# Antibody Fv design against a Rhodoblastus PAS domain-containing protein

The target is a PAS domain-containing protein from Rhodoblastus: MWQQGTIEVFRYWNRLRGARRAPDRSDIDPAAFSHLLSDAMILEADEAETYPLRVSCLRLNILFNHEQRARSFIDLFAREDRQEIRAVLRAAVREFHPVVAGVAAAPEGSETSPFELLLLPLFNGRDANPRILGALAPIAARQWFGETGASCLRLSSVRFLDA

Starting Fv (each chain numbered sequentially, with heavy residues marked H:, light residues L: and target residues unprefixed): VH: QVQLVQSGAEVKKPGSSVKVSCKASGYPFAKYGTHWVRQAPGQGLEWIGWILPVLEIIEYNEKFKGKATITADESTNTAYMELSSLRSEDTAVYYCAREENLEYRFYWGQGTLVTVSS VL: DIQMTQSPSTLSASVGDRVTITCRSSQSLQNVLGINYLEWYQQKPGKAPKLLIYKADELESGVPARFSGSGSGTEFTLTISSLQPDDFATYYCFQFYKYPFTFGQGTKVEVK

Predicted complex (target, then binder):
């Protein structure tokens, strides 16, 4: 089942791009981002491929019990998954592929929390680093917010959408 | 309980059309992908295409473009596949299948036999 | 299009035999995570296909442990360790790595 938070972000992105491969970062209305896309984030596809969070979302900050702005999105993943998520992000940006992925928050306890991760390419002017519009939506109704939060994310599945 | 119930068998003449239905129950139909697959008598399986209503995605196998039209009605939780300009080669069992997003699994309807004969 | 070729097309076997079916794809089905977009289905006459194996080697819930899948990339194997009477059927491999999604031509396992 596709999750509501990722559905809304995909619909917004898809309508915004129209006939183009992707919208420009400047096409995103800040009011829509804060009001309709509350679980959305923006990554930079920097040259070092660290993918820093230029805009974090409330869900991600709550999940880790800390503000995530400026942190590398790659560093949120378990060490063994970092090369794989980097390759996914690179493909999303360089090949203009919308991507949906399964991720799991690794708890300090025994339970994992499954999420649907959406990654959508954005242009960002002629010579600026591209951006990625992301969304993280829970797959199950279980809400898990321990005192220390999640320690990392695990990448469990990937599907490239042939848009 | 989750169910995909397809419409009954059809006997059609060459040149006509047929619309096969796939009614979903027990799940939020519009949030799942529905695929169509055919199996001609004594032959293997062929993927026709799919629809994901909430994302407004419809994709076809190029082989079936112009032959098959896939639609959905969210108010009745029903997917449809219409076959046009029927020929004897279109005789097959047609299946719908629900894709479990990110789980690598499909749940199949019972199939609908479409027979094209003069 | 990714072509899927199964071998053999027909296999005669007796109850208790070890059965091996192969499936070869014209392109790799493995993604950056090492996940293979390859499934094995069993089909009996007049019935819809039934999932046995997903991700090339994962056993679907409720499927007997005598079924196993192996392989990676372009070559995959379905194994039935000790054939039972319920296992006489046609078997298909299926890829959904790239559009259009494609099936192998099928392998019919029949009584010797």
């Amino acid at each position: 089942m596709w999750q509501q938070g990722t559905i809304e972000v995909f619909r917004y992105w898809n309508r915004l791009r129209g006939a183009r491969r992707a919208p420009d970062r400047s096409d995103i209305d800040p009011a829509a981002f804060s009001h309709l896309l509350s679980d959305a984030m923006i990554l930079e596809a920097d040259e070092a491929e660290t993918y820093p969070l230029r805009v974090s979302c409330l869900r991600l900050n709550i999940l880790f019990n800390h503000e995530q702005r400026a942190r590398s999105f790659i560093d949120l993943f378990a060490r063994e998954d970092r090369q794989e998520i980097r390759a996914v992000l690179r493909a999303a940006v360089r090949e203009f592929h919308p991507v949906v992925a399964g991720v799991a928050a690794a708890p300090e306890g025994s339970e994992t929390s499954p999420f649907e991760l959406l990654l959508l390419p954005l242009f960002n002017g002629r010579d600026a680093n591209p951006r990625i519009l992301g969304a993280l939506a829970p797959i199950a109704a279980r809400q898990w917010f321990g005192e220390t939060g999640a320690s990392c994310l695990r990448l469990s599945s990937v599907r490239f959408l042939d848009a | 309980q989750v169910q995909l119930v397809q419409s009954g068998a059809e006997v059609k003449k060459p040149g006509s059309s047929v619309k096969v239905s796939c009614k979903a129950s027990g799940y939020p139909f519009a949030k799942y992908g529905t695929h169509w697959v055919r199996q001609a008598p004594g032959q293997g399986l062929e993927w026709i295409g799919w629809i994901l209503p909430v994302l407004e995605i419809i994709e076809y196998n190029e082989k079936f473009k112009g032959k098959a039209t896939i639609t959905a009605d969210e108010s009745t939780n029903t997917a449809y596949m219409e076959l046009s300009s029927l020929r004897s080669e279109d005789t097959a069992v047609y299946y719908c299948a629900r894709e479990e997003n990110l789980e690598y699994r499909f749940y199949w309807g019972q199939g609908t036999l479409v027979t094209v004969s003069s | 299009d990714i072509q899927m070729t199964q071998s053999p097309s027909t296999l005669s076997a007796s109850v208790g035999d070890r059965v091996t079916i192969t499936c070869r794809s014209s392109q790799s089905l493995q993604n950056v995570l090492g996940i293979n977009y390859l499934e094995w289905y069993q089909q009996k006459p007049g019935k819809a296909p039934k999932l046995l194996i997903y991700k090339a080697d994962e056993l679907e819930s409720g499927v007997p442990a005598r079924f196993s899948g192996s392989g990676s990339g372009t070559e995959f194997t379905l194994t039935i360790s000790s054939l039972q009477p319920d296992d006489f059927a046609t078997y298909y491999c299926f890829q959904f790595y790239k559009y259009p999604f494609t099936f192998g031509q099928g392998t019919k396992v029949e009584v010797k």

All structures are computed models, and the binding outcomes drawn from them are predictions rather than measurements.

## CDR-L1 and the heavy-chain loops

Trial 1, H:Y32H + L:L33N, yields what is predicted to be a far worse binder. In CDR-H1, histidine lies against M1 as tyrosine does. In CDR-L1, asparagine trades the leucine's packing on E84, L155, S157 and V158 for hydrogen bonds to D81 and the L155 backbone. These probably fail to repay the lost nonpolar contact, although neither change is tested alone. The starting Fv remains the working design.

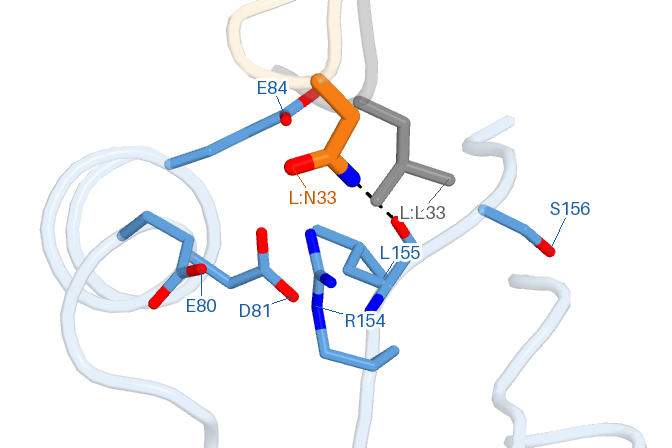
L:L33N near D81, E84 and L155, with the old binder laid onto the new pose, the old side chain gray, the new one orange and target residues blue. In every panel, a dashed line is a polar contact in that particular model; only those that persist from model to model count as bonds in the text.

In trial 2, H:L102M + L:Y37W is likely a large setback for predicted binding. In the working design, H:L102 of CDR-H3 rests on V100 and A101, and L:Y37 of CDR-L1 hydrogen-bonds to the V158 backbone. Methionine is more flexible and tryptophan lacks the hydroxyl, but the variant cannot be placed reliably, so the cause is uncertain.

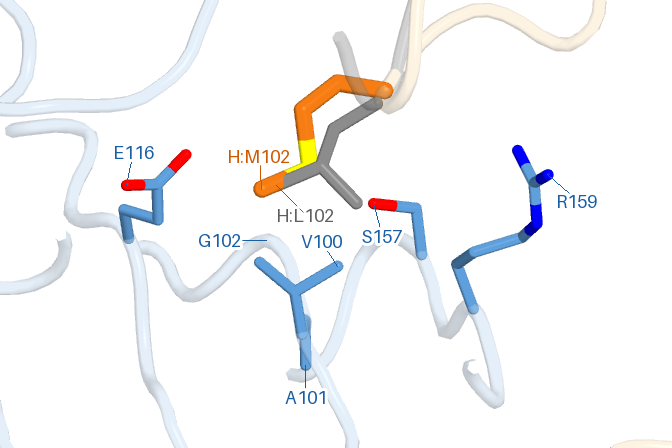
H:L102M beside target residues V100, A101 and G102.

Trial 3 tests H:L55K + H:L102R, and predicted affinity is severely compromised. Both leucines cover nonpolar surface: H:L55 of CDR-H2 meets W2, I7 and F10, and H:L102 meets V100 and A101. Burying charges there would plausibly be costly, though the model offers no dependable pose to confirm it.

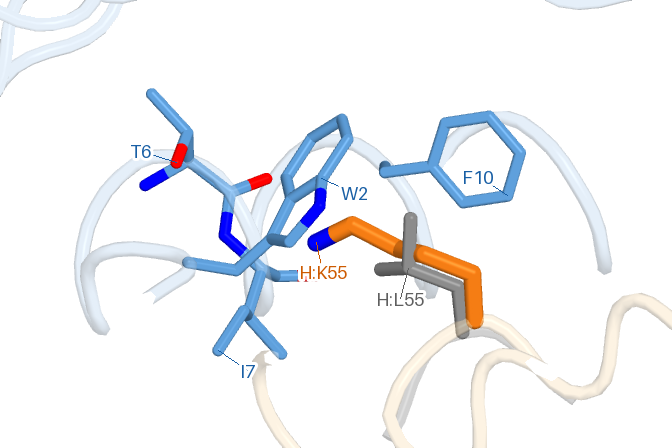
H:L55K near W2, I7 and F10, with the variant laid onto the working design's pose.

With H:E99Q + L:L33T in trial 4, the modeled Fv appears to bind far less tightly. Glutamine removes the charge behind the salt bridge from H:E99 in CDR-H3 to R159, and threonine offers less nonpolar surface to the patch around L155 and V158. Either loss could matter, and the variant's own contacts are unresolved.

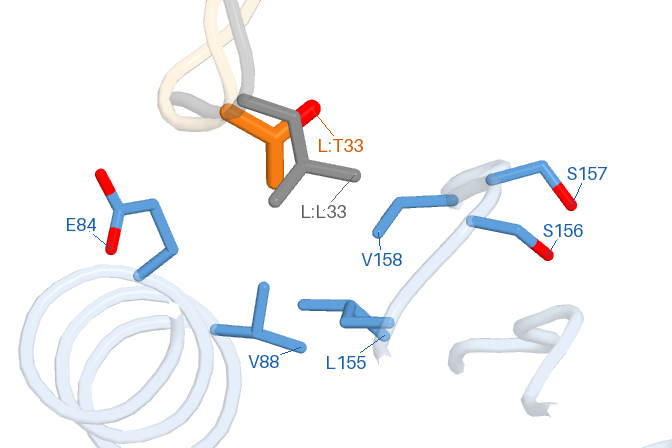
L:L33T near E84, L155 and V158, with the variant laid onto the working design's pose.

## CDR-H3 and CDR-H2 around the target's N terminus

In trial 5, H:E99D + H:N101H probably improves binding, according to the prediction. The shorter aspartate keeps the salt bridge with R159. Histidine retains the asparagine's packing on W2 and hydrogen bond to E116, and adds a hydrogen bond to W2, contact with V100 and a backbone hydrogen bond to R159. Elsewhere, H:Y32 gains a hydrogen bond to the M1 backbone and L:Y37 settles against R159, while L:Y99 loses its hydrogen bond to that arginine.

A ring that both packs and hydrogen-bonds seems well suited to this partly polar site, but its contribution cannot be separated from the aspartate's. Both changes enter the working design.

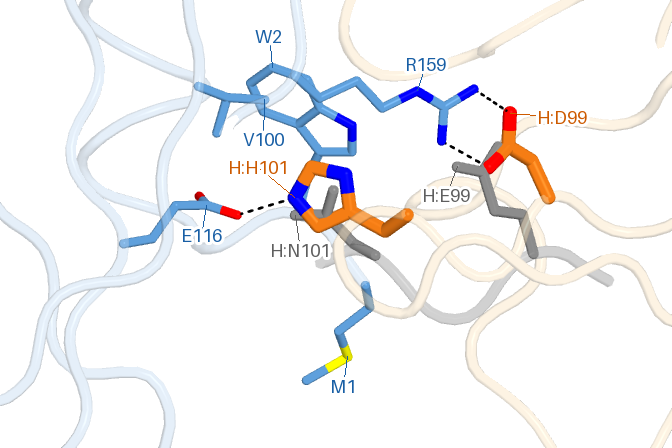
H:E99D + H:N101H among target residues W2, V100, E116 and R159.

Trial 6, H:L55R + H:I57R, gives a design expected to bind far worse. Both original CDR-H2 side chains touch F10, and H:L55 also covers W2 and I7. No trustworthy pose emerges, but the result agrees with trial 3 in suggesting that this hydrophobic face tolerates long, charged side chains poorly.

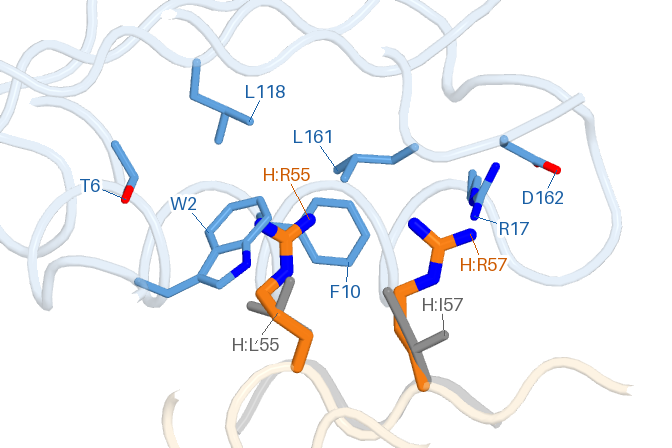
H:L55R + H:I57R near W2, F10 and R17, with the variant laid onto the working design's pose.

In trial 7, H:L55V + H:H101W is likely a major setback for computed affinity. Valine still reaches W2, I7 and F10. Tryptophan lies against W2, V100, R159 and L161 and keeps the backbone bond to R159, but loses the histidine's hydrogen bonds to W2 and E116. The bond from H:Y32 to M1 and a salt bridge from H:E56 to R11 also disappear. Extra bulk apparently cannot replace these polar contacts, though the smaller valine may share the blame.

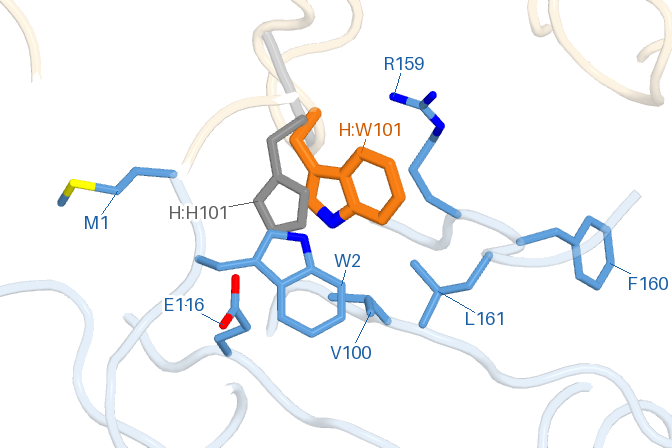
H:H101W among target residues W2, V100, E116, R159 and L161.

## The light-chain loops and the target's C-terminal stretch

Trial 8 tests H:Y32M + L:Y99W, and predicted affinity is essentially unaltered. Methionine stays against M1 but gives up the hydrogen bond to its backbone. In CDR-L3, tyrosine only grazes L161, D162 and A163, whereas tryptophan rests on the last two. The loss and gain may cancel, or both may be minor. Neither change is carried forward.

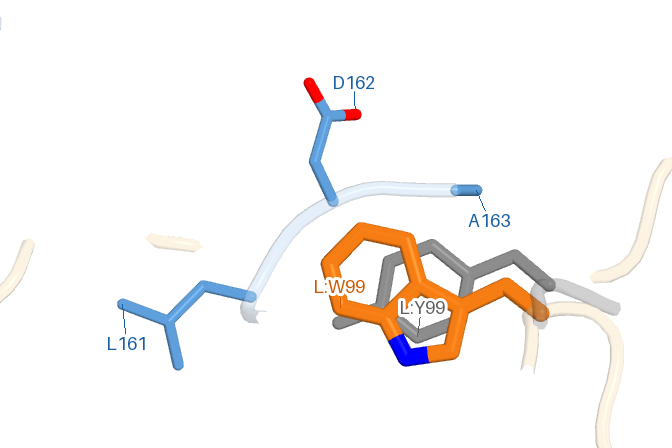
L:Y99W beside target residues L161, D162 and A163.

With H:V54Y + L:L33W in trial 9, the Fv appears in the model to bind much less tightly. The working design sets H:V54 against I7 and fits L:L33 between helix residue E84 and strand residues L155, S157 and V158. Large aromatic rings may crowd these sites, but the variant's placement is too uncertain to show this.

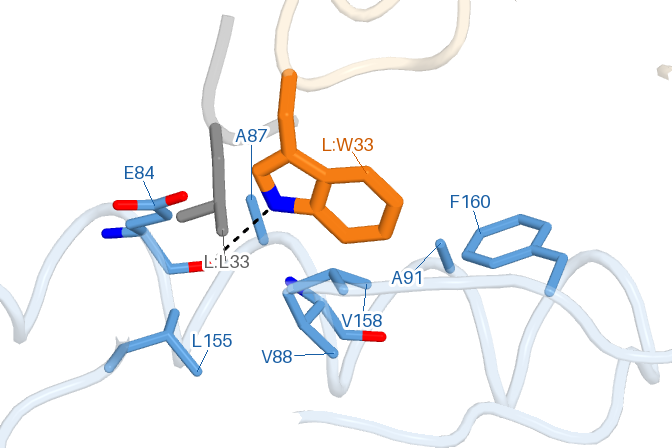
L:L33W among target residues E84, V88, L155 and V158.

In trial 10, H:D99L + L:F96G is predicted to impair binding. Both positions face R159. Leucine replaces the salt bridge with a glancing contact, and glycine in CDR-L3 replaces the ring's packing with a backbone hydrogen bond. The M1 backbone gains a hydrogen bond from H:E100 and loses the one from H:Y32. The likely cost is that R159 loses its countercharge and an aromatic neighbor together.

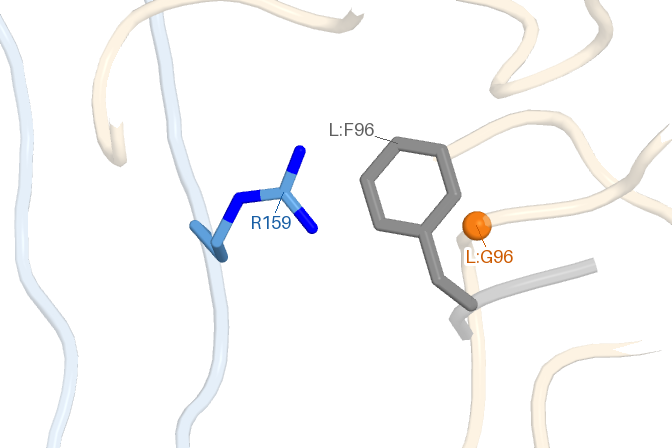
L:F96G beside target residue R159.

## The heavy-chain loops along the target's first helix

Trial 11, H:K31E + H:H101I, produces a far worse binder by prediction. In CDR-H1, glutamate keeps a backbone hydrogen bond to W2 and leans on that residue, but loses the lysine's contacts with M1 and I7. Isoleucine touches M1 and R159 and keeps the backbone bond to R159, while giving up W2, V100 and E116. H:P28 and H:Y32 also release M1, and new packing elsewhere on W2, R11 and V158 seems not to compensate. As in trial 7, losing the histidine's hydrogen bonds is a plausible contributor.

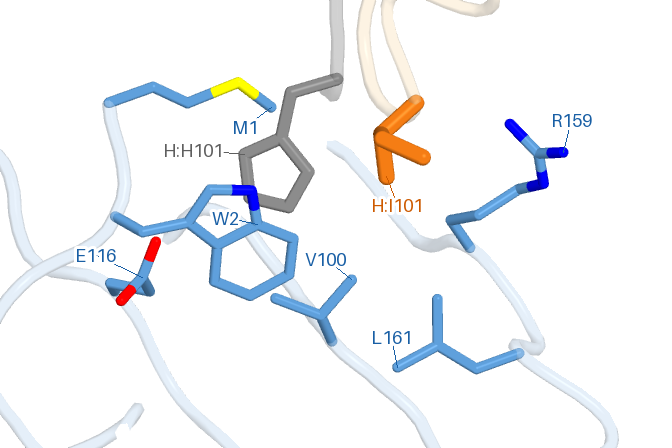
H:H101I among target residues M1, W2, E116 and R159.

In trial 12, H:E56D + L:Q30K is likely an improvement in predicted binding. In CDR-H2, aspartate forms a salt bridge with R11 just as glutamate does. Neither glutamine nor lysine at L:30 in CDR-L1 touches the target consistently, and L:Y37 loses its packing on R159. The contacts therefore do not explain the gain, although a shorter acid might cost less to hold in place. Both changes join the working design.

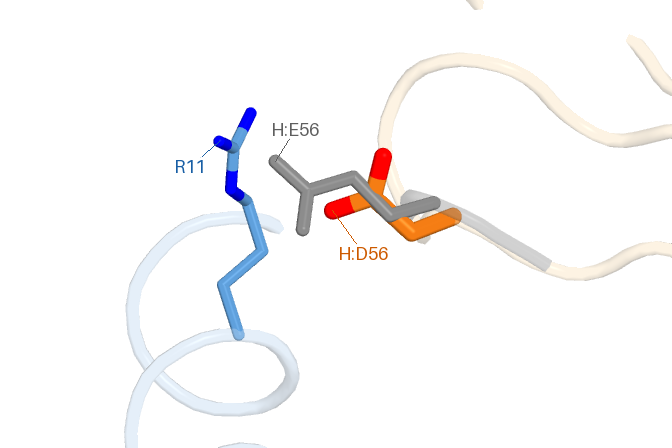
H:E56D beside target residue R11.

## CDR-H3 and CDR-L1 on the target's strands

Trial 13 tests H:D99E + H:Y104F, and predicted affinity is sharply compromised. The restored glutamate still pairs with R159. Phenylalanine stays against S157 but lacks the hydroxyl, and the hydrogen bond to the V158 backbone is gone. L:Y99 regains its bond to R159, while the H:D56 salt bridge to R11, the H:L102 backbone bond to S157 and the L:F96 packing on R159 are lost. Two conservative changes thus seem to disturb a wide network, though their shares are unknown.

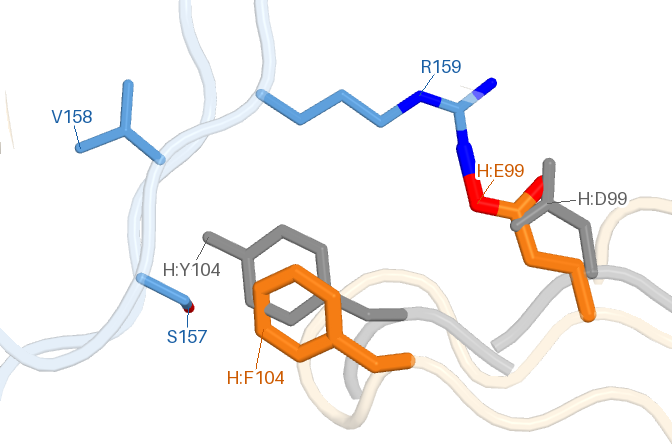
H:D99E + H:Y104F along target residues S157, V158 and R159.

With H:L102I + L:Y37N in trial 14, the modeled Fv appears to bind less tightly. Isoleucine keeps the contact with G102 and the backbone bond to S157 but loses V100 and A101, perhaps because it branches closer to the backbone. Asparagine seems too short to reproduce the tyrosine's bond to V158 and makes no lasting target contact. L:F96 also comes away from R159, and neither change is kept.

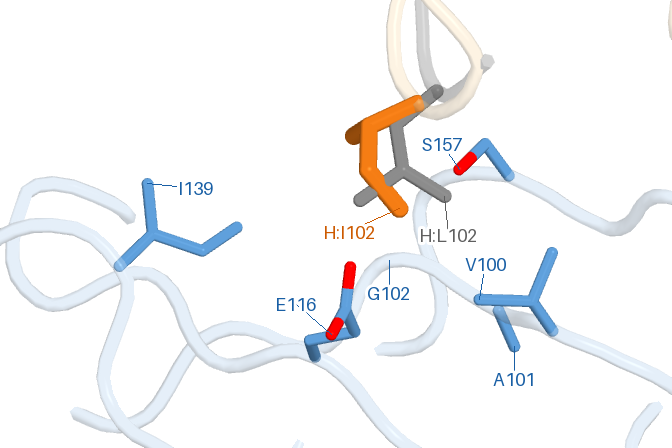
H:L102I beside target residues V100, A101, G102 and S157.

## The interface as a whole

The best design carries H:E56D + H:E99D + H:N101H + L:Q30K, from trials 5 and 12. It is predicted to bind far better than the starting Fv, and its interface is modeled with confidence.

Final sequence: VH: QVQLVQSGAEVKKPGSSVKVSCKASGYPFAKYGTHWVRQAPGQGLEWIGWILPVLDIIEYNEKFKGKATITADESTNTAYMELSSLRSEDTAVYYCARDEHLEYRFYWGQGTLVTVSS VL: DIQMTQSPSTLSASVGDRVTITCRSSQSLKNVLGINYLEWYQQKPGKAPKLLIYKADELESGVPARFSGSGSGTEFTLTISSLQPDDFATYYCFQFYKYPFTFGQGTKVEVK

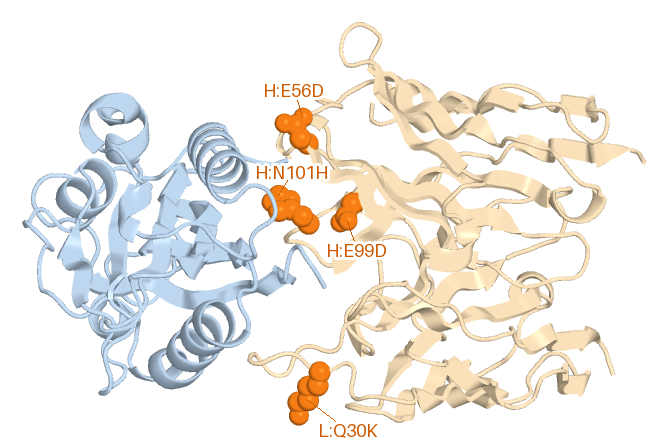
The final complex, with the target pale blue, the binder pale orange and the side chains that differ from the start as orange spheres.

The predictions favor medium-sized aliphatic side chains on three patches: H:L55 on W2, I7 and F10, flanked by H:V54 and H:I57; H:L102 on V100 to G102; and L:L33 between E84 and the strand from L155 to V158. Around these, they favor aspartates at H:56 and H:99 opposite R11 and R159, an aromatic ring at L:96 against R159, and a histidine at H:101 that packs on W2 while hydrogen-bonding to E116. Tyrosines at H:104 and L:37 hold the V158 backbone, and CDR-H1 covers M1 and W2.

Because every trial pairs two changes, these single-position preferences remain inferences. The predictions argue against putting charged, small polar or bulky aromatic residues in place of the leucines, removing the acid opposite R159, and trading the hydrogen bonds of H:H101 or the two strand-facing tyrosines for packing alone.